A site that mixes aromatic rings with acidic and basic side chains poses a double problem: a binder must cover the nonpolar surface while finding partners for the charges it takes out of water. Here the site belongs to a class I SAM-dependent methyltransferase from the Patescibacteria group, and the binder is a nanobody. Every structure and binding effect described is predicted by computation, not measured.

Target sequence, possibly one domain of the protein: MKDQLFDKFFGLYISYLPVLTRIVDLTDGPILELGMGFSTMILDMMCCLTKRPLVSYENDRKWYEKSLVYASDFHQILLAEDWDKIDIDSTHWSVAFIDHRPALRRRVEAKRLKDNADYVILHDSEPEINKFYRYTDIYPLFKYRYDYTRCKPYTVVLSNFKKLNL

Starting nanobody: EVQLVESGGGLVQPGGSLRLSCVGSGRTISTYDVGWYRQAPGQEPEFLARIDDDGGTTYADSVKGRFTISRDLAKSTVYLQMDYLKPEDTAVYYCNAGSFLLSGEAWGQGTQVTVSS

Backbone model:
């Protein structure tokens, strides 16, 4: 029973949480989230106490509308009608969490962020699904890489600014 | 764990039709957004269609009017009906699953569709 409950719990695909929450705790600057979902609630809660700036983008209108409840003076909830046109380049982010759709876009936004995000965090980093995400195309653009493989789906952290002692 | 298995691919003449099936494990079809992508040789994967956990549908412009996504919850299956097939529809077709609460995605192994005279 305990093992089945544990497997069901992690079968909810929240495997990024140990990495994401640790990095948020280690930083104090603005946070970018691409792709809304359960992480939107977690990040909102973590940023609420100190009113830490948090910006979330989503291109699925239904998921965007579900997230509007989190809109506040510290948390911007934004619709991304065109990923090419969102303004993520003019801010230096402490943390950029990249989990948006379609899968191939994630490498595009990660590349845009290589010089203006201290930590870039990508979910779904297993080698066997790389053909859908192509993260291997952008790994060489970053000085530091940490692979979190304790739980599937895997999470990768990339940085040009911070050594990754995670 | 979410598991997805595609079937129904094959060889078809231009103008023909095929129906692809994606069978999901457990309550996947009713719990997750399930979608179809394809990858032609030498190309990047392309989104085609998605059906949400509540039954709402979304289509890529390239397939609107020709492809229809649907589901049968009793059979734990999502379908892609493909009509008026063209040679450029030749690809491996994949289903995937994701949800608002879970940001990770599951992918099937794919089924080959070949449109050729």
């Amino acid at each position: 029973m305990k093992d089945q409950l544990f497997d069901k719990f992690f079968g909810l695909y929240i495997s990024y949480l140990p990495v994401l929450t640790r990095i948020v705790d280690l930083t104090d600057g603005p946070i970018l989230e691409l792709g809304m979902g359960f992480s939107t609630m977690i990040l909102d809660m973590m940023c609420c106490l100190t009113k830490r700036p948090l910006v979330s983008y989503e291109n699925d209108r239904k998921w965007y509308e579900k997230s509007l409840v989190y809109a506040s003076d510290f948390h911007q909830i934004l619709l991304a009608e065109d990923w090419d046109k969102i303004d993520i380049d003019s801010t230096h982010w402490s943390v950029a969490f990249i989990d948006h759709r379609p899968a191939l876009r994630r490498r595009v936004e990660a590349k845009r962020l290589k010089d203006n995000a201290d930590y870039v965090i990508l979910h779904d980093s297993e080698p066997e699904i790389n053909k859908f995400y192509r993260y291997t195309d952008i790994y060489p653009l970053f000085k530091y890489r940490y692979d979190y493989t304790r739980c599937k789906p895997y999470t990768v952290v990339l940085s040009n600014f911070k050594k990754l002692n995670l | 764990e979410v598991q997805l298995v595609e079937s129904g691919g094959g060889l078809v003449q231009p103008g023909g039709s095929l129906r692809l099936s994606c069978v999901g494990s457990g309550r996947t079809i009713s719990t997750y957004d399930v979608g179809w992508y394809r990858q032609a040789p030498g190309q990047e994967p392309e989104f085609l269609a998605r059906i949400d956990d509540d039954g709402g549908t979304t289509y890529a412009d390239s397939v609107k009017g020709r492809f229809t996504i649907s589901r049968d919850l009793a059979k734990s299956t999502v379908y892609l009906q493909m009509d008026y097939l063209k040679p450029e529809d030749t690809a491996v077709y994949y289903c995937n699953a994701g949800s608002f609460l879970l940001s990770g995605e599951a992918w099937g192994q794919g089924t080959q569709v070949t449109v050729s005279s």

Numbering runs sequentially along each chain, without an antibody scheme. Mutations are always in the binder, and each mutant is compared with the template, the best design so far.

In the starting model, CDR3 places F100 against target M36, G37, W63 and K66, and L102 against target Y13. Binder D33 in CDR1 pairs with target R101, while D53 and D54 in CDR2 pair with target K62. The framework joins in, with Y94 and W107 lying on the target helix around F132.

The mutant F100->V/L102->G comes out behind in the prediction. Of phenylalanine's partners, valine keeps only target W63, and the backbone hydrogen bond from this position to target F38 disappears. Glycine gives up the packing on target Y13. The binder shifts, and its L101 takes over the contacts with Y13 and F38, apparently without making up for two smaller CDR3 side chains.

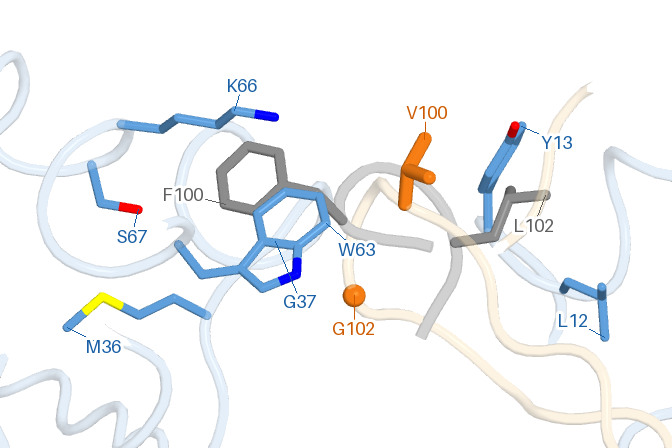
F100->V/L102->G near target Y13, M36, G37 and W63, with old side chains gray, new ones orange and target residues blue. Throughout, dashed lines are the polar contacts of just the one model drawn; the text follows the consensus of the predictions, so the two can differ.

S99->Y/G104->F is far inferior by the score. These small CDR3 residues only graze the target, S99 at W63 and G104 at H123, D124 and P153. With rings in their place, no reliable complex is predicted. Light contact need not mean spare room: small residues may be what lets the loop fit.

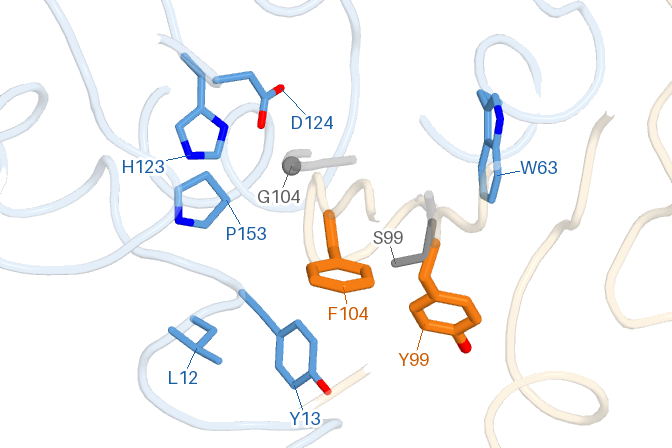
S99->Y/G104->F with target W63, H123, D124 and P153.

With S99->Y/E105->R, the prediction falls far behind, and the binding mode is unresolved. In the template, E105 of CDR3 forms a salt bridge with target R106 and a hydrogen bond with target Y133. Arginine would face a like charge at R106, although the tyrosine at 99 could equally be responsible.

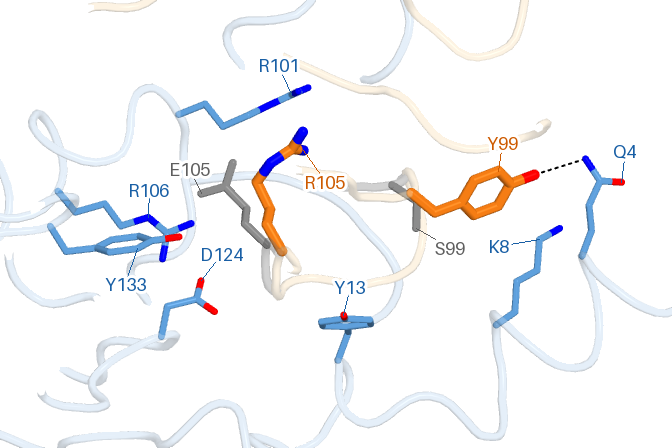
S99->Y/E105->R with target R101, R106, D124 and Y133.

The CDR2 pair R50->A/D53->K also ranks far behind, with no dependable placement on the target. Alanine removes a positive charge close to target R101, which looks helpful on paper. Lysine, however, replaces an acid paired with target K62 and could turn attraction into repulsion.

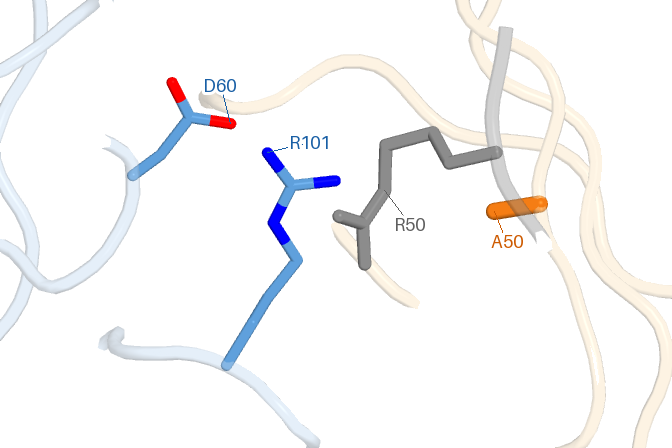
R50->A beside target D60 and R101.

D33->P/F100->Y is inferior by the score. Proline cannot reproduce the aspartate's salt bridge to target R101 or its hydrogen bond to target W63, and it makes no lasting contact. The binder moves, leaving tyrosine 100 packed on W63 alone. Binder Y32 reaches target L12 and Y13, but binder D53 loses target K62, so the cost is spread over several loops.

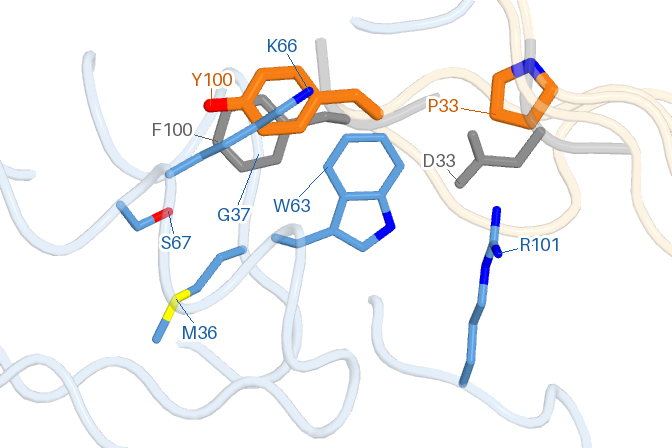
D33->P/F100->Y among target M36, G37, W63 and R101.

The prediction puts D53->Y/F100->W/S103->H behind the template. Tyrosine trades the salt bridge with target K62 for a hydrogen bond to target K66. Tryptophan keeps most of the phenylalanine's contacts, losing target M36 but hydrogen bonding to target S67. In CDR3, histidine 103 leaves the serine's partner, target H123, for target W63 and D99. The new bonds may not repay the lost ion pair and the weaker packing of binder W107, which leaves the ring of target Y133.

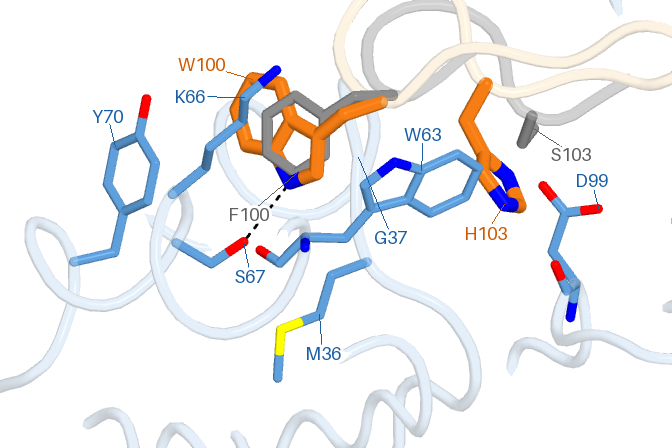
F100->W/S103->H with target M36, W63, K66, S67 and D99.

D54->S/L102->F comes out ahead in the prediction and becomes the template. Serine still engages target K62, now through a hydrogen bond instead of a salt bridge. Phenylalanine covers target L12 as well as Y13, where leucine reached only Y13. Broader nonpolar contact is a plausible source of the gain, though the mutations are not tested separately. In this model, binder S103 lies along the target backbone from G11 to Y13, and binder D52 pairs with target K62.

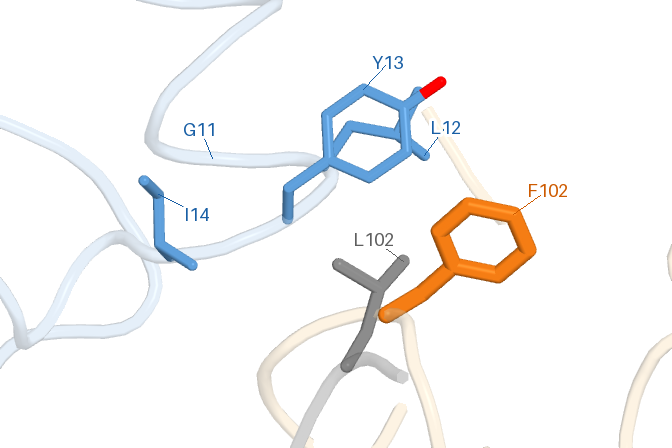
L102->F beside target G11, L12, Y13 and I14.

On this template, S54->V/G104->L is far inferior by the score and yields no trustworthy complex. Valine has no hydroxyl to offer target K62. Leucine, like phenylalanine earlier, adds bulk where glycine lies near target H123, D124 and P153, so crowding or lost backbone flexibility is a reasonable suspicion.

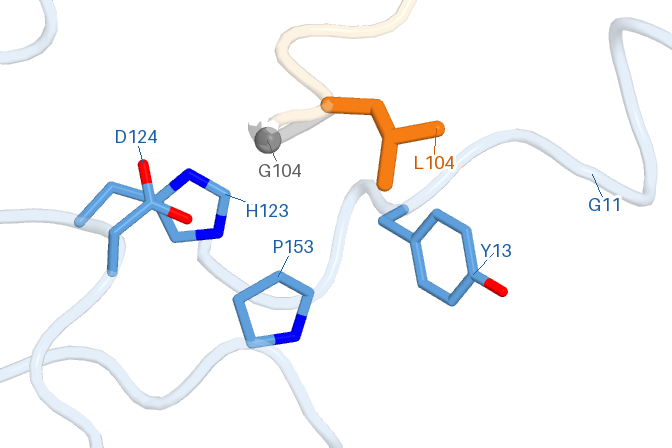
G104->L with target Y13, H123, D124 and P153.

D52->E/F100->L/S103->N lands far behind in the prediction. Each mutation looks conservative, yet together they lengthen the CDR2 acid paired with target K62, remove the ring against target W63 and enlarge the serine beside target Y13 and Y16. The model cannot settle on a complex, so no new contacts can be read.

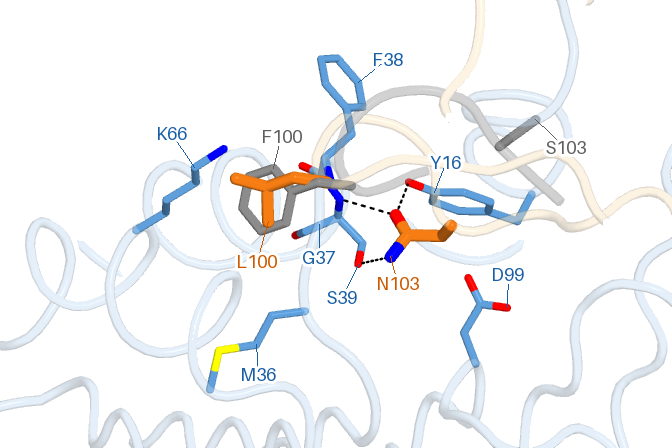
F100->L/S103->N with target Y16, M36, G37, F38 and K66.

For D33->H/S103->T, the score is again far inferior and the binder's position uncertain. Histidine removes the negative charge facing target R101. Threonine keeps a hydroxyl but adds a methyl group where the serine sits close to the target backbone. Either could disturb the fit.

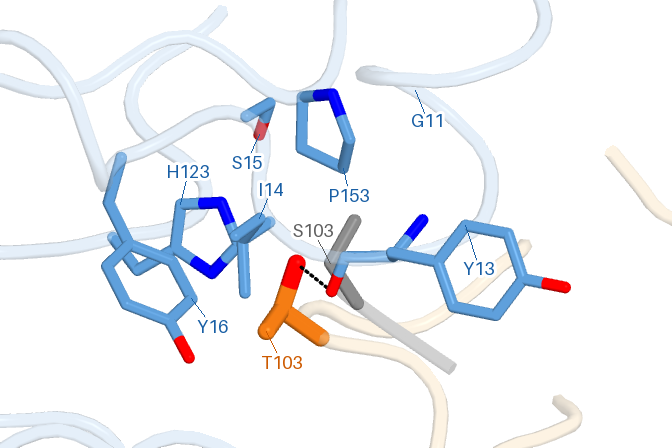
S103->T near target G11, Y13, Y16 and H123.

F100->Y/S103->L comes out behind. This time tyrosine preserves all the phenylalanine's contacts and adds a hydrogen bond to target S67. Leucine packs on target Y16 and F38, but the serine's hydrogen bonds to the backbone of target G11 through Y13 are gone. That makes position 103 the likelier culprit, although intact contacts do not prove the tyrosine harmless.

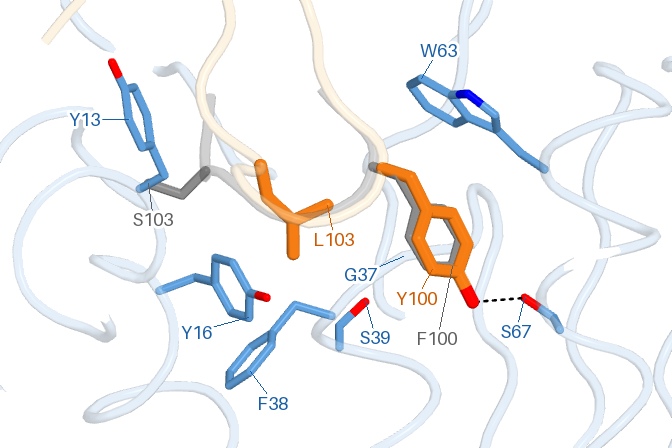
F100->Y/S103->L with target Y13, Y16, F38, W63 and S67.

By the score, R50->S/S103->G is far inferior. Serine 50 loses the arginine's packing against target R101, and glycine 103 only brushes its target neighbors. The binder shifts, and its D33 parts from target R101 and W63. Shrinking residue 103 thus offers no evident remedy, at least alongside this CDR2 mutation.

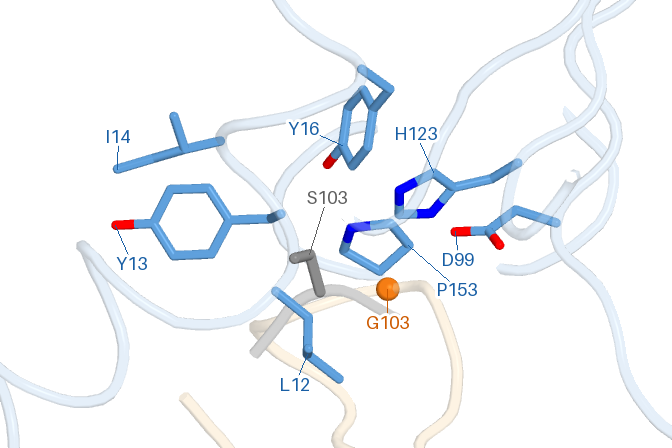
S103->G with target L12, Y13, D99 and H123.

S99->N/F100->E trails far behind in the prediction, without a credible bound arrangement. Glutamate replaces the ring resting on target M36, G37 and W63 with a charge that would be costly to bury. Asparagine also enlarges position 99, so both are suspect.

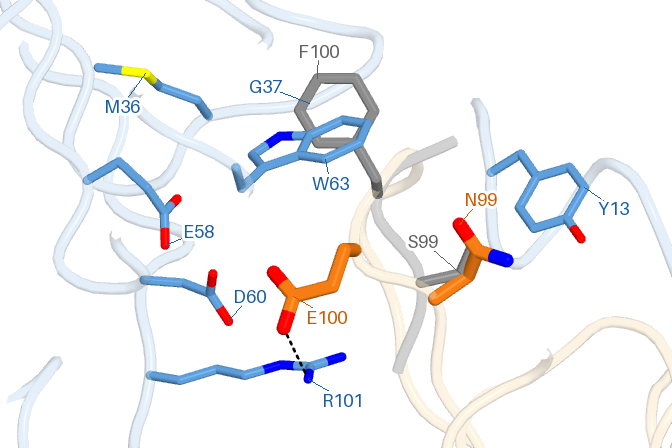
S99->N/F100->E with target M36, G37, D60 and W63.

Y32->K/S99->Y likewise proves far inferior by the score, and no convincing complex forms. Y32 in CDR1 has no persistent target contact in the template, so lost contacts explain little. Tyrosine 99 has now accompanied this result with different partner mutations, which strengthens the inference that it does not fit beside target W63.

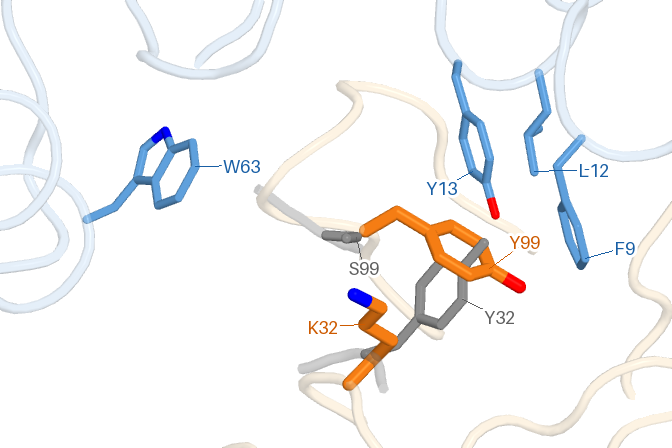
Y32->K/S99->Y with target F9, L12, Y13 and W63.

D52->M/G98->D/E105->D falls behind in the prediction. Aspartate 98, at the start of CDR3, gains a salt bridge to target R101, and aspartate 105 retains the bonds to target R106, D124 and Y133. Methionine, however, gives up the ion pair with target K62, and binder D33 stops packing on target W63. These losses may outweigh the new bridge.

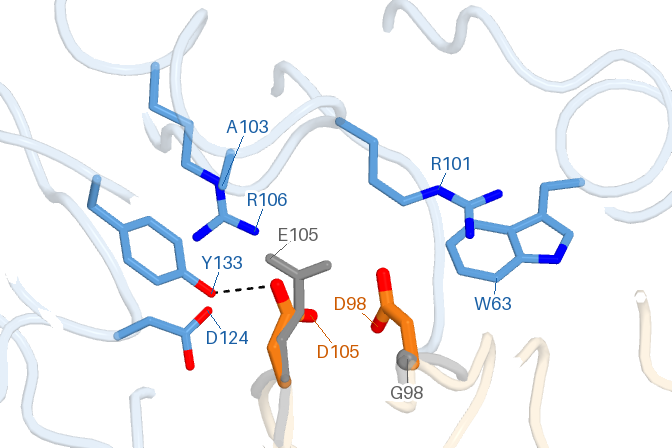
G98->D/E105->D with target W63, R101, R106 and Y133.

R50->F/S54->E/G98->A is superior by the score and is carried forward as the template. Phenylalanine removes the positive charge beside target R101 while keeping a large side chain, though it hardly reaches the target. Glutamate restores a salt bridge from position 54 to target K62, as binder D53 lets that lysine go. Alanine sits lightly by target W63 and R101, and binder S103 returns to target H123. Better charge matching may explain the gain, but losing R50 is no guarantee, since the alanine and serine mutants fell far behind.

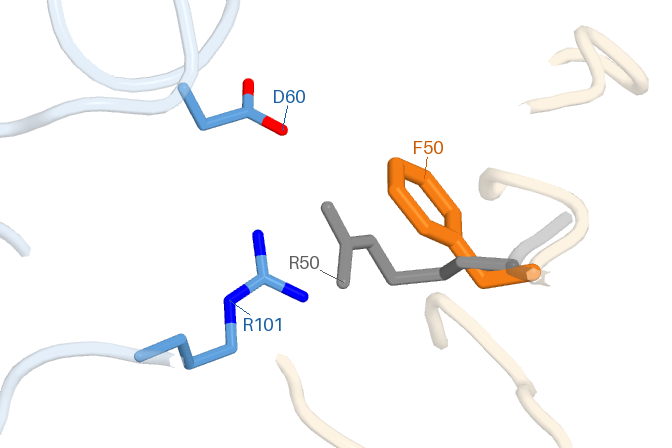
R50->F beside target D60 and R101.

D52->E/F102->I/S103->H comes out far behind this template. The longer acid loses target K62 and approaches the like charge of target D60. Isoleucine keeps target Y13 but not L12. Histidine exchanges target H123 for hydrogen bonds around target G37, F38, S39 and D99, a reminder that additional contacts need not improve predicted binding.

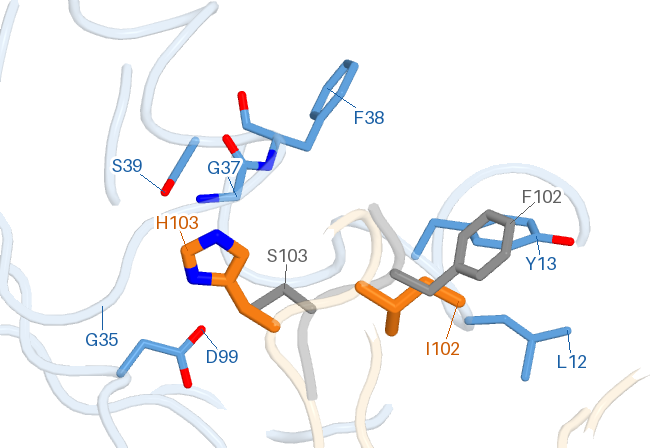
F102->I/S103->H with target L12, Y13, G37, F38 and D99.

The score makes L101->I/S103->K/E105->L far inferior. In CDR3, isoleucine 101 skims target F38 much as leucine did. Lysine leaves target H123 and reaches a salt bridge with target E58, while leucine 105 forfeits the bonds to target R106, D124 and Y133. The binder shifts, plausibly because both polar attachments have changed.

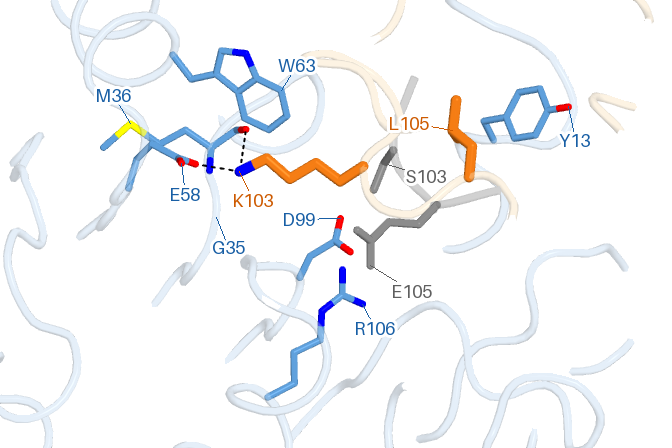
S103->K/E105->L with target M36, E58, W63, D99 and R106.

The best design overall is the R50->F/S54->E/G98->A mutant, which differs from the start by R50->F/D54->E/G98->A/L102->F. It comes out ahead of the starting nanobody in the prediction, with moderate confidence in the modelled interface.

Final sequence: EVQLVESGGGLVQPGGSLRLSCVGSGRTISTYDVGWYRQAPGQEPEFLAFIDDEGGTTYADSVKGRFTISRDLAKSTVYLQMDYLKPEDTAVYYCNAASFLFSGEAWGQGTQVTVSS

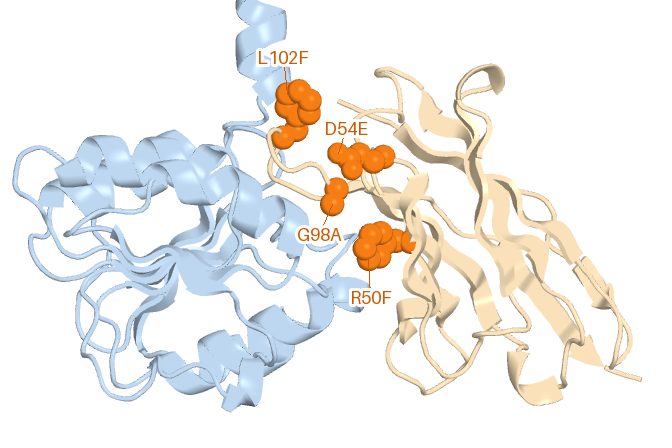
The final complex, with the target pale blue, the binder pale orange and side chains that differ from the start as orange spheres.

What the predictions favor is an aromatic CDR3 flanked by acids, bearing in mind that every mutant combines mutations. Phenylalanine suits binder position 100, against target M36, G37 and W63, and position 102, against target L12 and Y13. Around these rings, the favored designs keep small residues: alanine or glycine at 98, serine at 99 and 103, and glycine at 104.

The favored acids meet the target's bases: binder D33 with target R101, D52 and E54 with target K62, D53 with target K66, and E105 with target R106. Position 50 accepts phenylalanine in place of arginine. In the framework, binder E44 pairs with target R107 and R134, while Y94 and W107 cover target F132, though these positions are never varied. The predictions discourage bulk at 99 and 104, replacing S103 or F100, lengthening D52, and removing or reversing the charge at 33, 53 or 105.